# Side-chain swaps in an antibody Fv against an ABC transporter domain

The target is an ABC transporter domain-containing protein from Euteleostomi, possibly a single domain of it: MGELTPVNGIRHAHRNLKIGYFSQHHVDQLDLNVCSIELLLNKFPGRNEEEYRHQLGGYGITGELATRPVASLSGGQKSRVAFAQMTMPW

The starting Fv, with heavy and light chains each numbered sequentially: VH: QVQLQQPGTDLVKPGASVKLSCKASGYNFNKLLIHWVKQRPGQGLEWIGNILAYNGFINQNEKFKNKATLTVDKSSSTAYMHLSSLTSEDSAVYYCAIDLKYTLYWGQGTTLTVSS VL: DIVMTQSQKFMSTSVGDRVSVTCKASQNILNFLAWYQQKPGQSPKALIYSASNRQSGVPDRFTGSGSGTDFTLTISDVQSEDLTEYFCEQDFDDSLTFGGGTKLEIK

A model of the two together, with the target as the first chain:
Amino acid sequence: MGELTPVNGIRHAHRNLKIGYFSQHHVDQLDLNVCSIELLLNKFPGRNEEEYRHQLGGYGITGELATRPVASLSGGQKSRVAFAQMTMPW
Amino acid sequence: QVQLQQPGTDLVKPGASVKLSCKASGYNFNKLLIHWVKQRPGQGLEWIGNILAYNGFINQNEKFKNKATLTVDKSSSTAYMHLSSLTSEDSAVYYCAIDLKYTLYWGQGTTLTVSS
Amino acid sequence: DIVMTQSQKFMSTSVGDRVSVTCKASQNILNFLAWYQQKPGQSPKALIYSASNRQSGVPDRFTGSGSGTDFTLTISDVQSEDLTEYFCEQDFDDSLTFGGGTKLEIK
């Protein structure tokens, strides 16, 4: 049940992404002062924390990574947070 | 325009400590994630860690946990790396760098020489 | 740790040639790879981000390609100022790691 492969978010993100140019643009628009969970909560309110963690986990943003400030993440991690945001199911 | 200013050289004795500085200008310091990287001749580049200027959050390479301490001074827009118990293995160029436009933008580096 | 390997430490080339520098990651890092140029006595300068995008001000002769584990920096029409050192860097995880470097020399 809920067994998500590390690449699940990659396949999902690929269907919703333009070439790397697109992902660069979306990283520039992230609120870097909040954590990834709060970033998703603010944009897609009304879900529980487990749902946001599930979405982020599909992009490899797990455990304490999801709760530290987005600004403290690597460039590649920031890009994956942006992918998680862009592909969040309504 | 963003600038990262580092002293060019520092000479210290074995067993001593040193505090290396990286002064940032031309950008909002509180938004910077400042990395420190070690480069020895023939040894390549090693990431030491980073610190978020806004609140001092540190992410650090386990290899350097007992060697390097990262701090920031927001009032002077300066990041610091304190290196302790220096040995000849610590002789290297030390860079500060920031994440900018999906890559690292590097300071000019400080050449540290640990000499008896 | 993600190990980044540049198998060729030195490569010989001539001005006007086409040369390819390779970088291999120990695990899938998607496209989260950058290329840097470092001239002697200078700090690194970014060339390529996200495996294939040129950074501002980088000449067209520098091209990045690859994804996953195998990455290539190609320099077409090599110029004399290009005869220096190149290294890759991954930012897939929060512990940055670097390739060992490849130094281009005149043949």
């Amino acid at each position: 049940m809920g067994e998500l492969t590390p690449v699940n978010g990659i396949r999902h993100a690929h269907r919703n992404l333009k070439i790397g140019y697109f992902s660069q643009h979306h990283v520039d628009q992230l609120d870097l002062n909040v954590c990834s969970i709060e970033l998703l909560l603010n944009k897609f309110p009304g879900r529980n924390e487990e749902e946001y963690r599930h979405q982020l986990g599909g992009y490899g943003i797990t455990g304490e990574l999801a709760t530290r400030p987005v600004a403290s993440l690597s460039g590649g991690q920031k890009s994956r947070v942006a992918f998680a945001q862009m592909t969040m199911p309504w | 325009q963003v600038q990262l200013q580092q002293p060019g050289t520092d000479l210290v004795k074995p067993g001593a400590s040193v505090k290396l500085s990286c002064k940032a200008s031309g950008y909002n310091f509180n938004k910077l994630l400042i990395h420190w990287v070690k480069q020895r001749p023939g040894q390549g580049l090693e990431w030491i860690g980073n610190i978020l200027a806004y609140n001092g959050f540190i992410n650090q390479n386990e290899k350097f946990k007992n060697k390097a301490t990262l701090t920031v001074d927001k009032s002077s827009s300066t990041a610091y790396m304190h290196l302790s118990s220096l040995t000849s293995e610590d002789s290297a160029v030390y860079y500060c760098a920031i994440d900018l436009k999906y890559t690292l933008y590097w300071g000019q580096g400080t050449t540290l020489t640990v000499s008896s | 740790d993600i190990v980044m390997t540049q198998s060729q430490k030195f490569m010989s080339t001539s001005v006007g040639d086409r040369v390819s520098v390779t970088c291999k990651a120990s695990q899938n890092i998607l496209n989260f790879l950058a290329w840097y140029q470092q001239k002697p006595g200078q700090s690194p300068k970014a060339l390529i981000y996200s495996a294939s995008n040129r950074q501002s001000g980088v000449p067209d002769r520098f091209t990045g390609s690859g994804s996953g584990t195998d990455f290539t920096l190609t320099i077409s029409d090599v110029q004399s100022e290009d005869l220096t050192e190149y290294f890759c860097e991954q930012d897939f995880d929060d512990s940055l790691t670097f390739g060992g470097g490849t130094k281009l020399e005149i043949k």

All structures and binding effects described here are computed predictions, and none is an experimental measurement.

(1) The first design swaps N to H at heavy position 59, in CDR-H2. The starting Fv, which serves as the baseline, has no reliable pose, so N59 has no assignable partner. The swap is computed to be unfavorable. The pose remains uncertain, and no contact explains the loss.

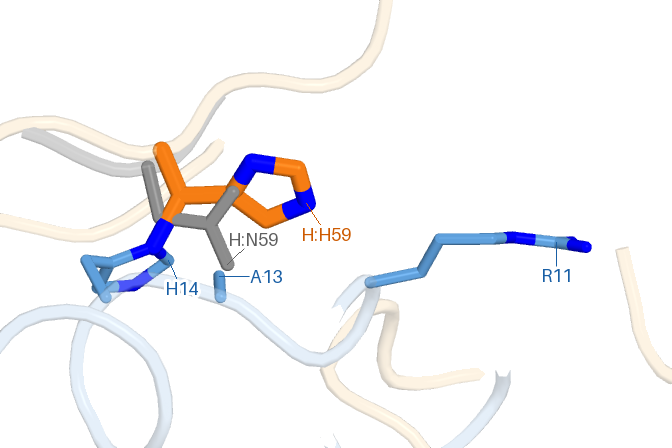
N to H at heavy 59, overlaid on the new pose near target R11, A13 and H14, with the old side chain gray, the new one orange and target residues blue. Throughout, dashed lines are the polar contacts of just the one model drawn; a bond that most other predictions lack is treated as absent in the text.

(2) Also in CDR-H2, N goes to H at heavy position 50, whose contacts are likewise unknown. This design ranks lower than the baseline. It too lacks a dependable pose, leaving the cause open.

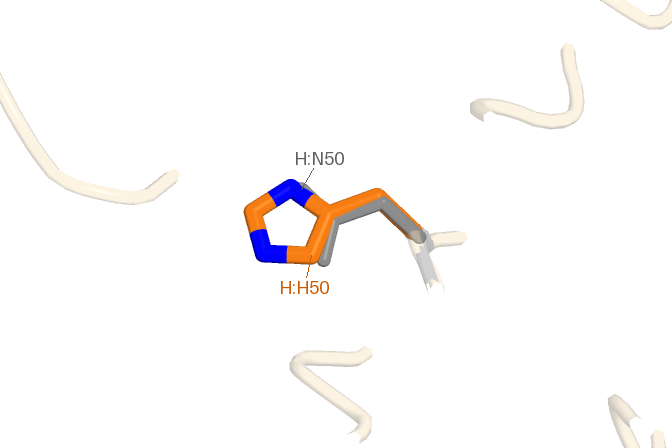
N to H at heavy 50, overlaid on the new pose, with no target residue near enough to draw.

(3) In CDR-L2, the swap is S to N at light position 50, where the serine has no known partner. The result is a predicted gain, and this design becomes the baseline. The Fv now has a definable pose, but N50 holds no consistent target contact, so the benefit may be indirect.

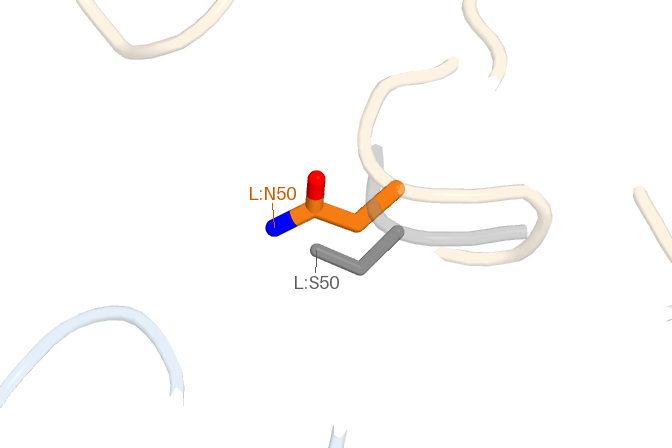
S to N at light 50, with no target residue within drawing range.

(4) This design swaps F to P at heavy position 57, a CDR-H2 residue that lies against target R68, P69 and S72. A large predicted loss follows. The model can no longer place the Fv reliably. Proline removes the broad aromatic face and restricts the backbone, and either could be responsible.

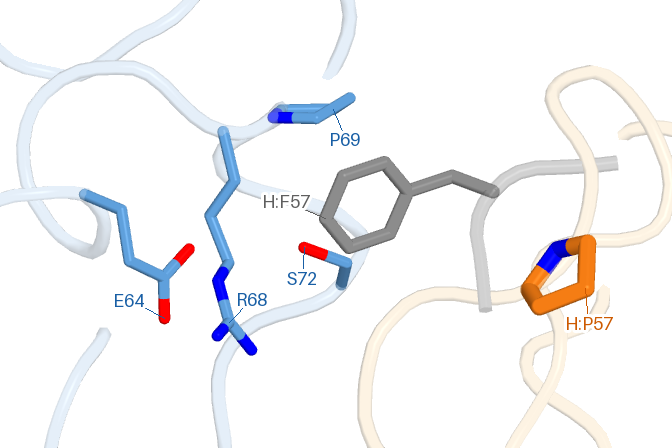
F to P at heavy 57, overlaid on the baseline pose with target E64, R68, P69 and S72.

(5) Y goes to S at heavy position 54, where the CDR-H2 tyrosine only grazes target N33. The design ranks far lower. Its pose is uncertain, which so slight a contact does not explain; the ring may help to shape the loop.

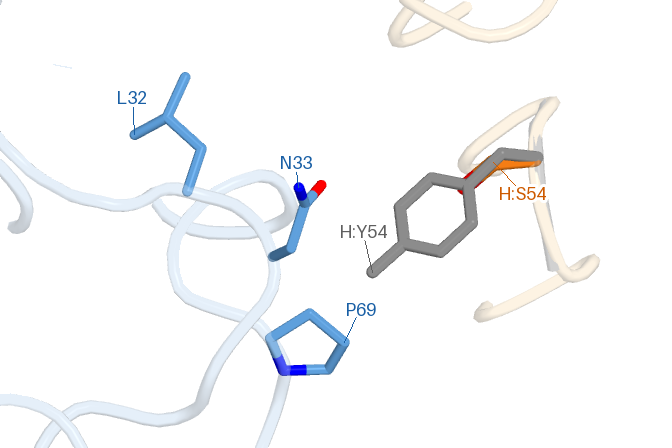
Y to S at heavy 54, overlaid on the baseline pose with target L32, N33 and P69.

(6) The next swap is Y to R at heavy position 54, again replacing the ring at the edge of target N33. It is computed to be strongly unfavorable. No reliable pose emerges. Since both a small side chain and a long charged one fare badly, something particular to tyrosine seems to matter more than bulk.

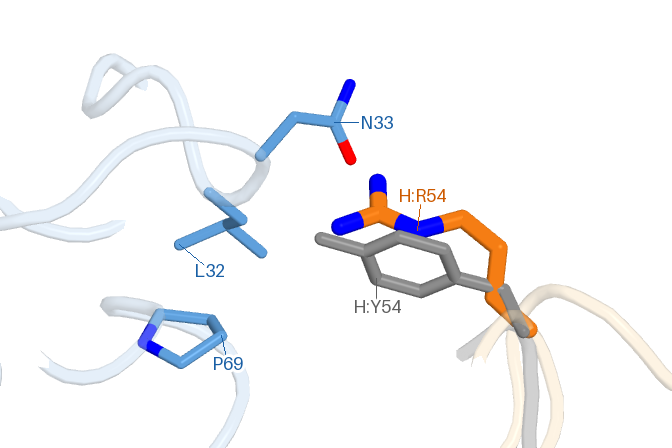
Y to R at heavy 54, overlaid on the baseline pose with target L32, N33 and P69.

(7) In CDR-L3, S goes to P at light position 95, which has no lasting contact with the target. The design ranks higher and becomes the baseline, retaining light N50. P95 makes no steady contact either, but its neighbors change. Light D93 gains a hydrogen bond to target Q77 and a salt bridge with target R80, while light D94 no longer lies close to the like charge of target E64. Proline probably stiffens the loop in a shape that suits both aspartates.

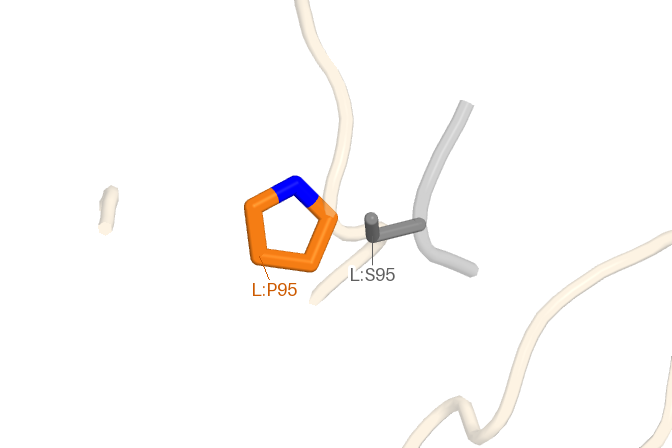
S to P at light 95, with no target residue close enough to show.

(8) This design swaps D to Q at light position 93, the CDR-L3 aspartate bonded to target Q77 and R80. The predicted loss is large. The pose becomes unreliable. Glutamine is longer and neutral, so it could still form hydrogen bonds but cannot supply the salt bridge.

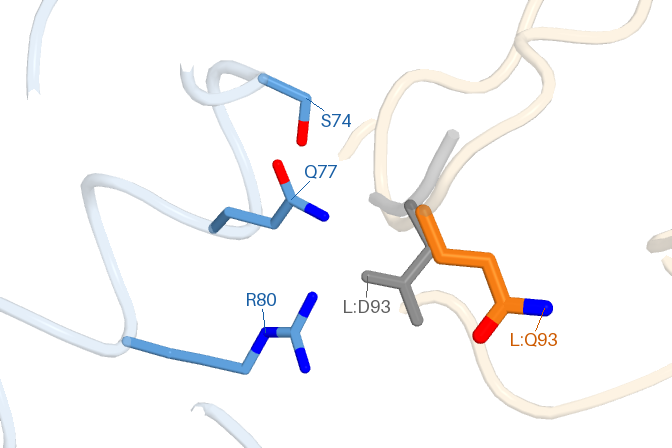
D to Q at light 93, overlaid on the baseline pose with target S74, Q77 and R80.

(9) In CDR-L1, F goes to V at light position 32, whose ring rests on target G75, G76 and S79. The swap ranks far below the baseline. The model finds no settled pose. Glycines leave the helix backbone exposed, and a short, branched valine probably covers that surface less well than a flat ring.

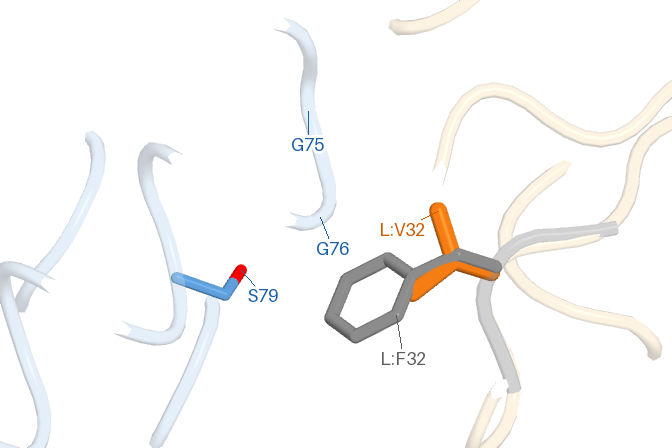
F to V at light 32, overlaid on the baseline pose with target G75, G76 and S79.

(10) F goes to D at heavy position 57, replacing the ring that covers target R68, P69 and S72. This is computed to be highly unfavorable. Although aspartate could in principle pair with target R68, the Fv has no dependable placement. As with proline, lost aromatic packing is a likely cause.

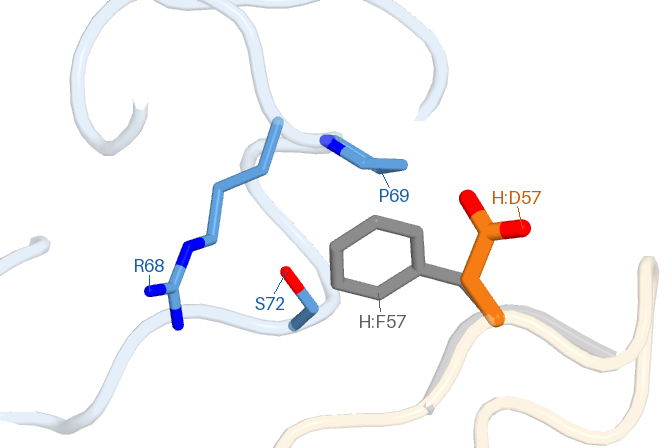
F to D at heavy 57, overlaid on the baseline pose with target R68, P69 and S72.

(11) The swap is N to D at light position 28, a CDR-L1 site with no persistent target contact. The ranking is essentially unchanged, and the baseline keeps its asparagine. The aspartate also finds no steady partner, so the added charge apparently matters little.

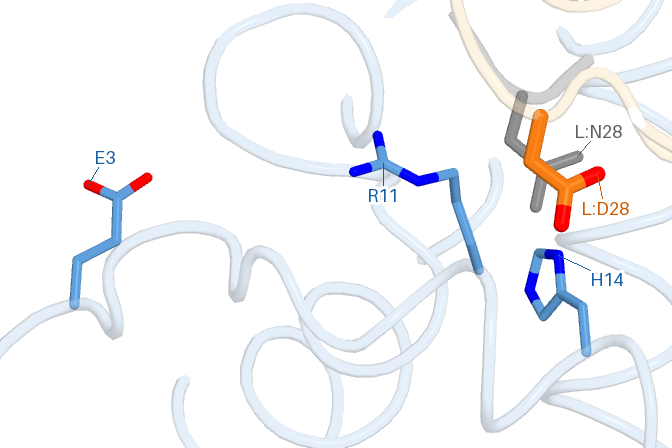
N to D at light 28, shown with target E3, R11 and H14.

(12) Nearby, L goes to W at light position 30, another CDR-L1 residue without a consistent target partner. A large predicted loss results. The pose is no longer reliable. No lost contact accounts for this, though the bulky indole may crowd the loop or the approaching target.

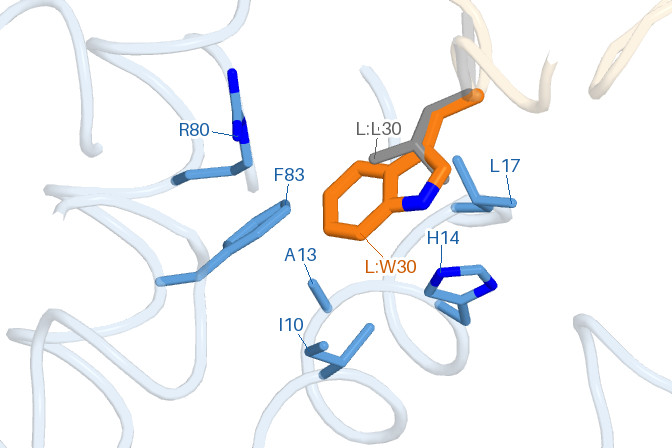
L to W at light 30, overlaid on the baseline pose with target I10, A13, H14, L17, R80 and F83.

(13) This design swaps D to N at light position 93, the partner of target Q77 and R80. It ranks much lower, and its pose is uncertain. Asparagine keeps nearly the size and shape of aspartate, so this result and the glutamine one together point to the negative charge as the important feature.

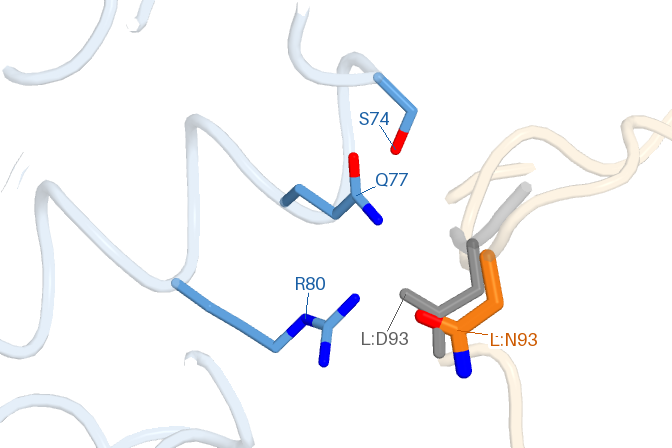
D to N at light 93, overlaid on the baseline pose with target S74, Q77 and R80.

(14) N goes to E at heavy position 59, which in the present baseline hydrogen-bonds to target R68. The swap is computed to be unfavorable. E59 packs against target R68 and forms a salt bridge with it, but also sits near target E64. Repulsion from that acid may outweigh the new ion pair. With histidine also ranking lower earlier, the small neutral amide appears the best fit of the three.

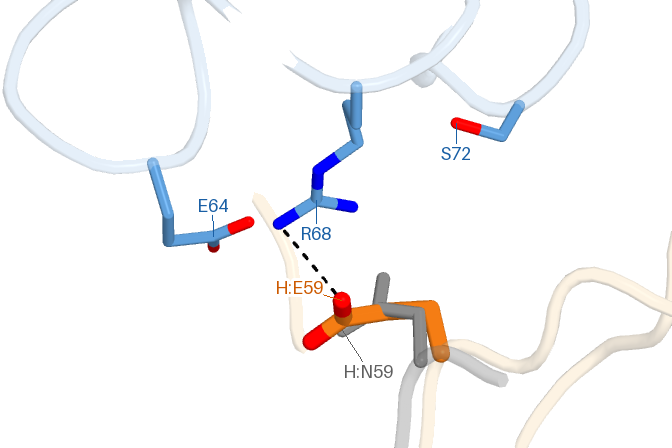
N to E at heavy 59, shown with target E64, R68 and S72.

(15) F goes to N at light position 32, replacing the ring over target G75, G76 and S79. The outcome is a large predicted loss. N32 touches only target G76, and the pose shifts. Heavy N59 gains packing on target R68, while heavy Y102 gains a hydrogen bond to the backbone of target Q24 and packing on target V27. However, light F92 loses its backbone hydrogen bond to target S74, and light D93 loses its bonds to target Q77 and R80. A ring at light 32 thus seems to help keep CDR-L3 seated.

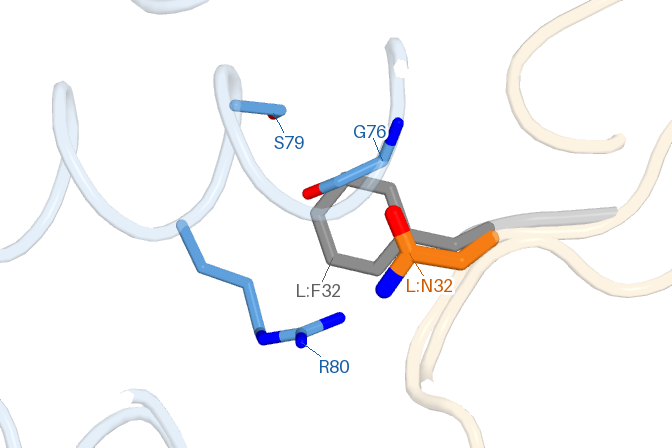
F to N at light 32, overlaid on the new pose with target G76, S79 and R80.

(16) The swap is F to I at heavy position 57, the residue packed against target R68, P69 and S72. The design ranks far lower and has no reliable pose. Hydrophobicity alone appears insufficient: isoleucine, like proline and aspartate, lacks a flat face to lay across these residues.

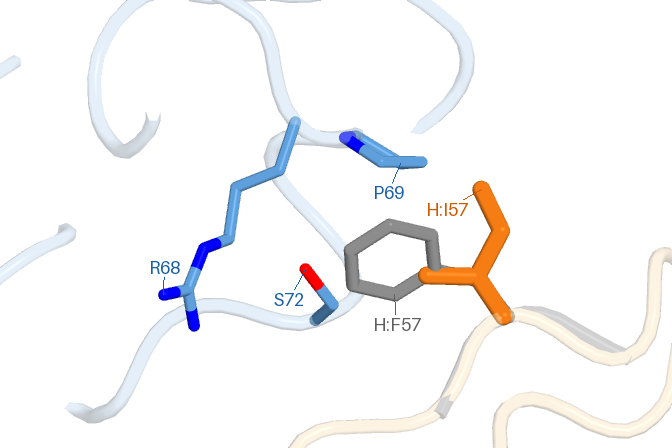
F to I at heavy 57, overlaid on the baseline pose with target R68, P69 and S72.

(17) F goes to H at light position 32, again altering the ring on target G75, G76 and S79. The swap is computed to be favorable and is kept. H32 packs only on target G76, while light D91 gains a hydrogen bond to the backbone of target G75. Asparagine also touched only G76, so that contact cannot explain the gain. Unlike valine and asparagine, histidine preserves an aromatic ring, and its smaller size may let light D91 reach the helix.

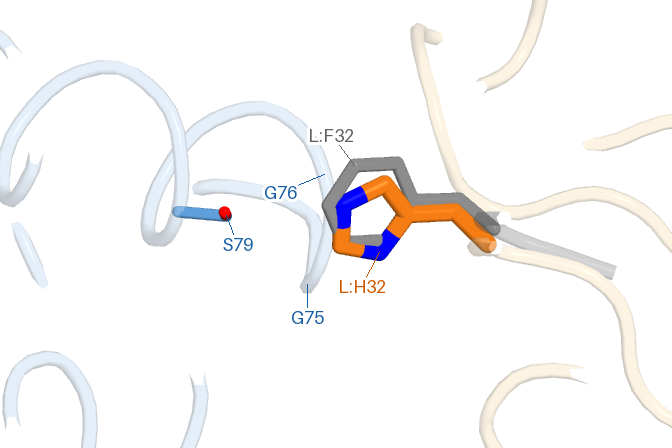
F to H at light 32, shown with target G75, G76 and S79.

Design 17 is the best overall, ranking far above the start with a confidently predicted interface. It carries three swaps, all in the light chain: F to H at position 32, S to N at position 50 and S to P at position 95.

Its sequence is: VH: QVQLQQPGTDLVKPGASVKLSCKASGYNFNKLLIHWVKQRPGQGLEWIGNILAYNGFINQNEKFKNKATLTVDKSSSTAYMHLSSLTSEDSAVYYCAIDLKYTLYWGQGTTLTVSS VL: DIVMTQSQKFMSTSVGDRVSVTCKASQNILNHLAWYQQKPGQSPKALIYNASNRQSGVPDRFTGSGSGTDFTLTISDVQSEDLTEYFCEQDFDDPLTFGGGTKLEIK

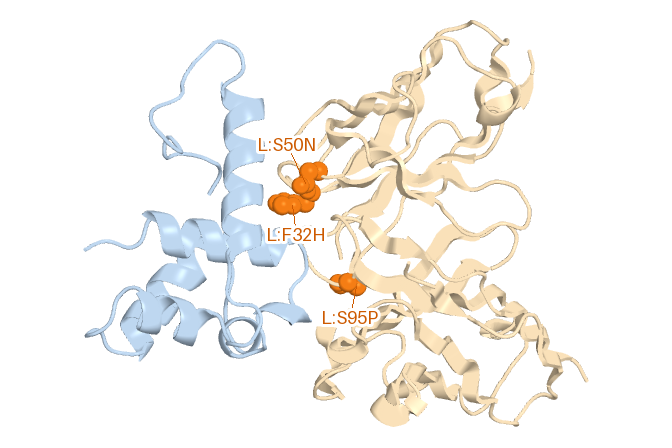
The whole final complex, with the target pale blue, the binder pale orange and the side chains that differ from the start as orange spheres.

The predictions favor a binder that holds target S74 and the helix from G75 to R80 with a well-ordered CDR-L3. Light D91 and F92 bond to this stretch largely through their backbones. Light 93 calls for a negative charge facing target Q77 and R80, light D94 links target R68 and Q77, and proline at light 95 appears to position both acids. Over target G76, a compact aromatic ring is preferred at light 32.

On the neighboring patch, the predictions favor an aromatic face at heavy 57 across target R68, P69 and S72, and a neutral amide at heavy 59 for target R68. Heavy L33 and L52, neither of them varied, add hydrophobic packing on target S72 and on target P69 and A71, respectively. Light N50 hydrogen-bonds to target Q24 in the final model, while heavy Y102, also unvaried, packs on that residue and hydrogen-bonds to target D28.

The predictions argue against removing the rings at heavy 54, heavy 57 or light 32, neutralizing light D93, placing an acid close to target E64, putting histidine at heavy 50 or 59, and enlarging light L30 to tryptophan.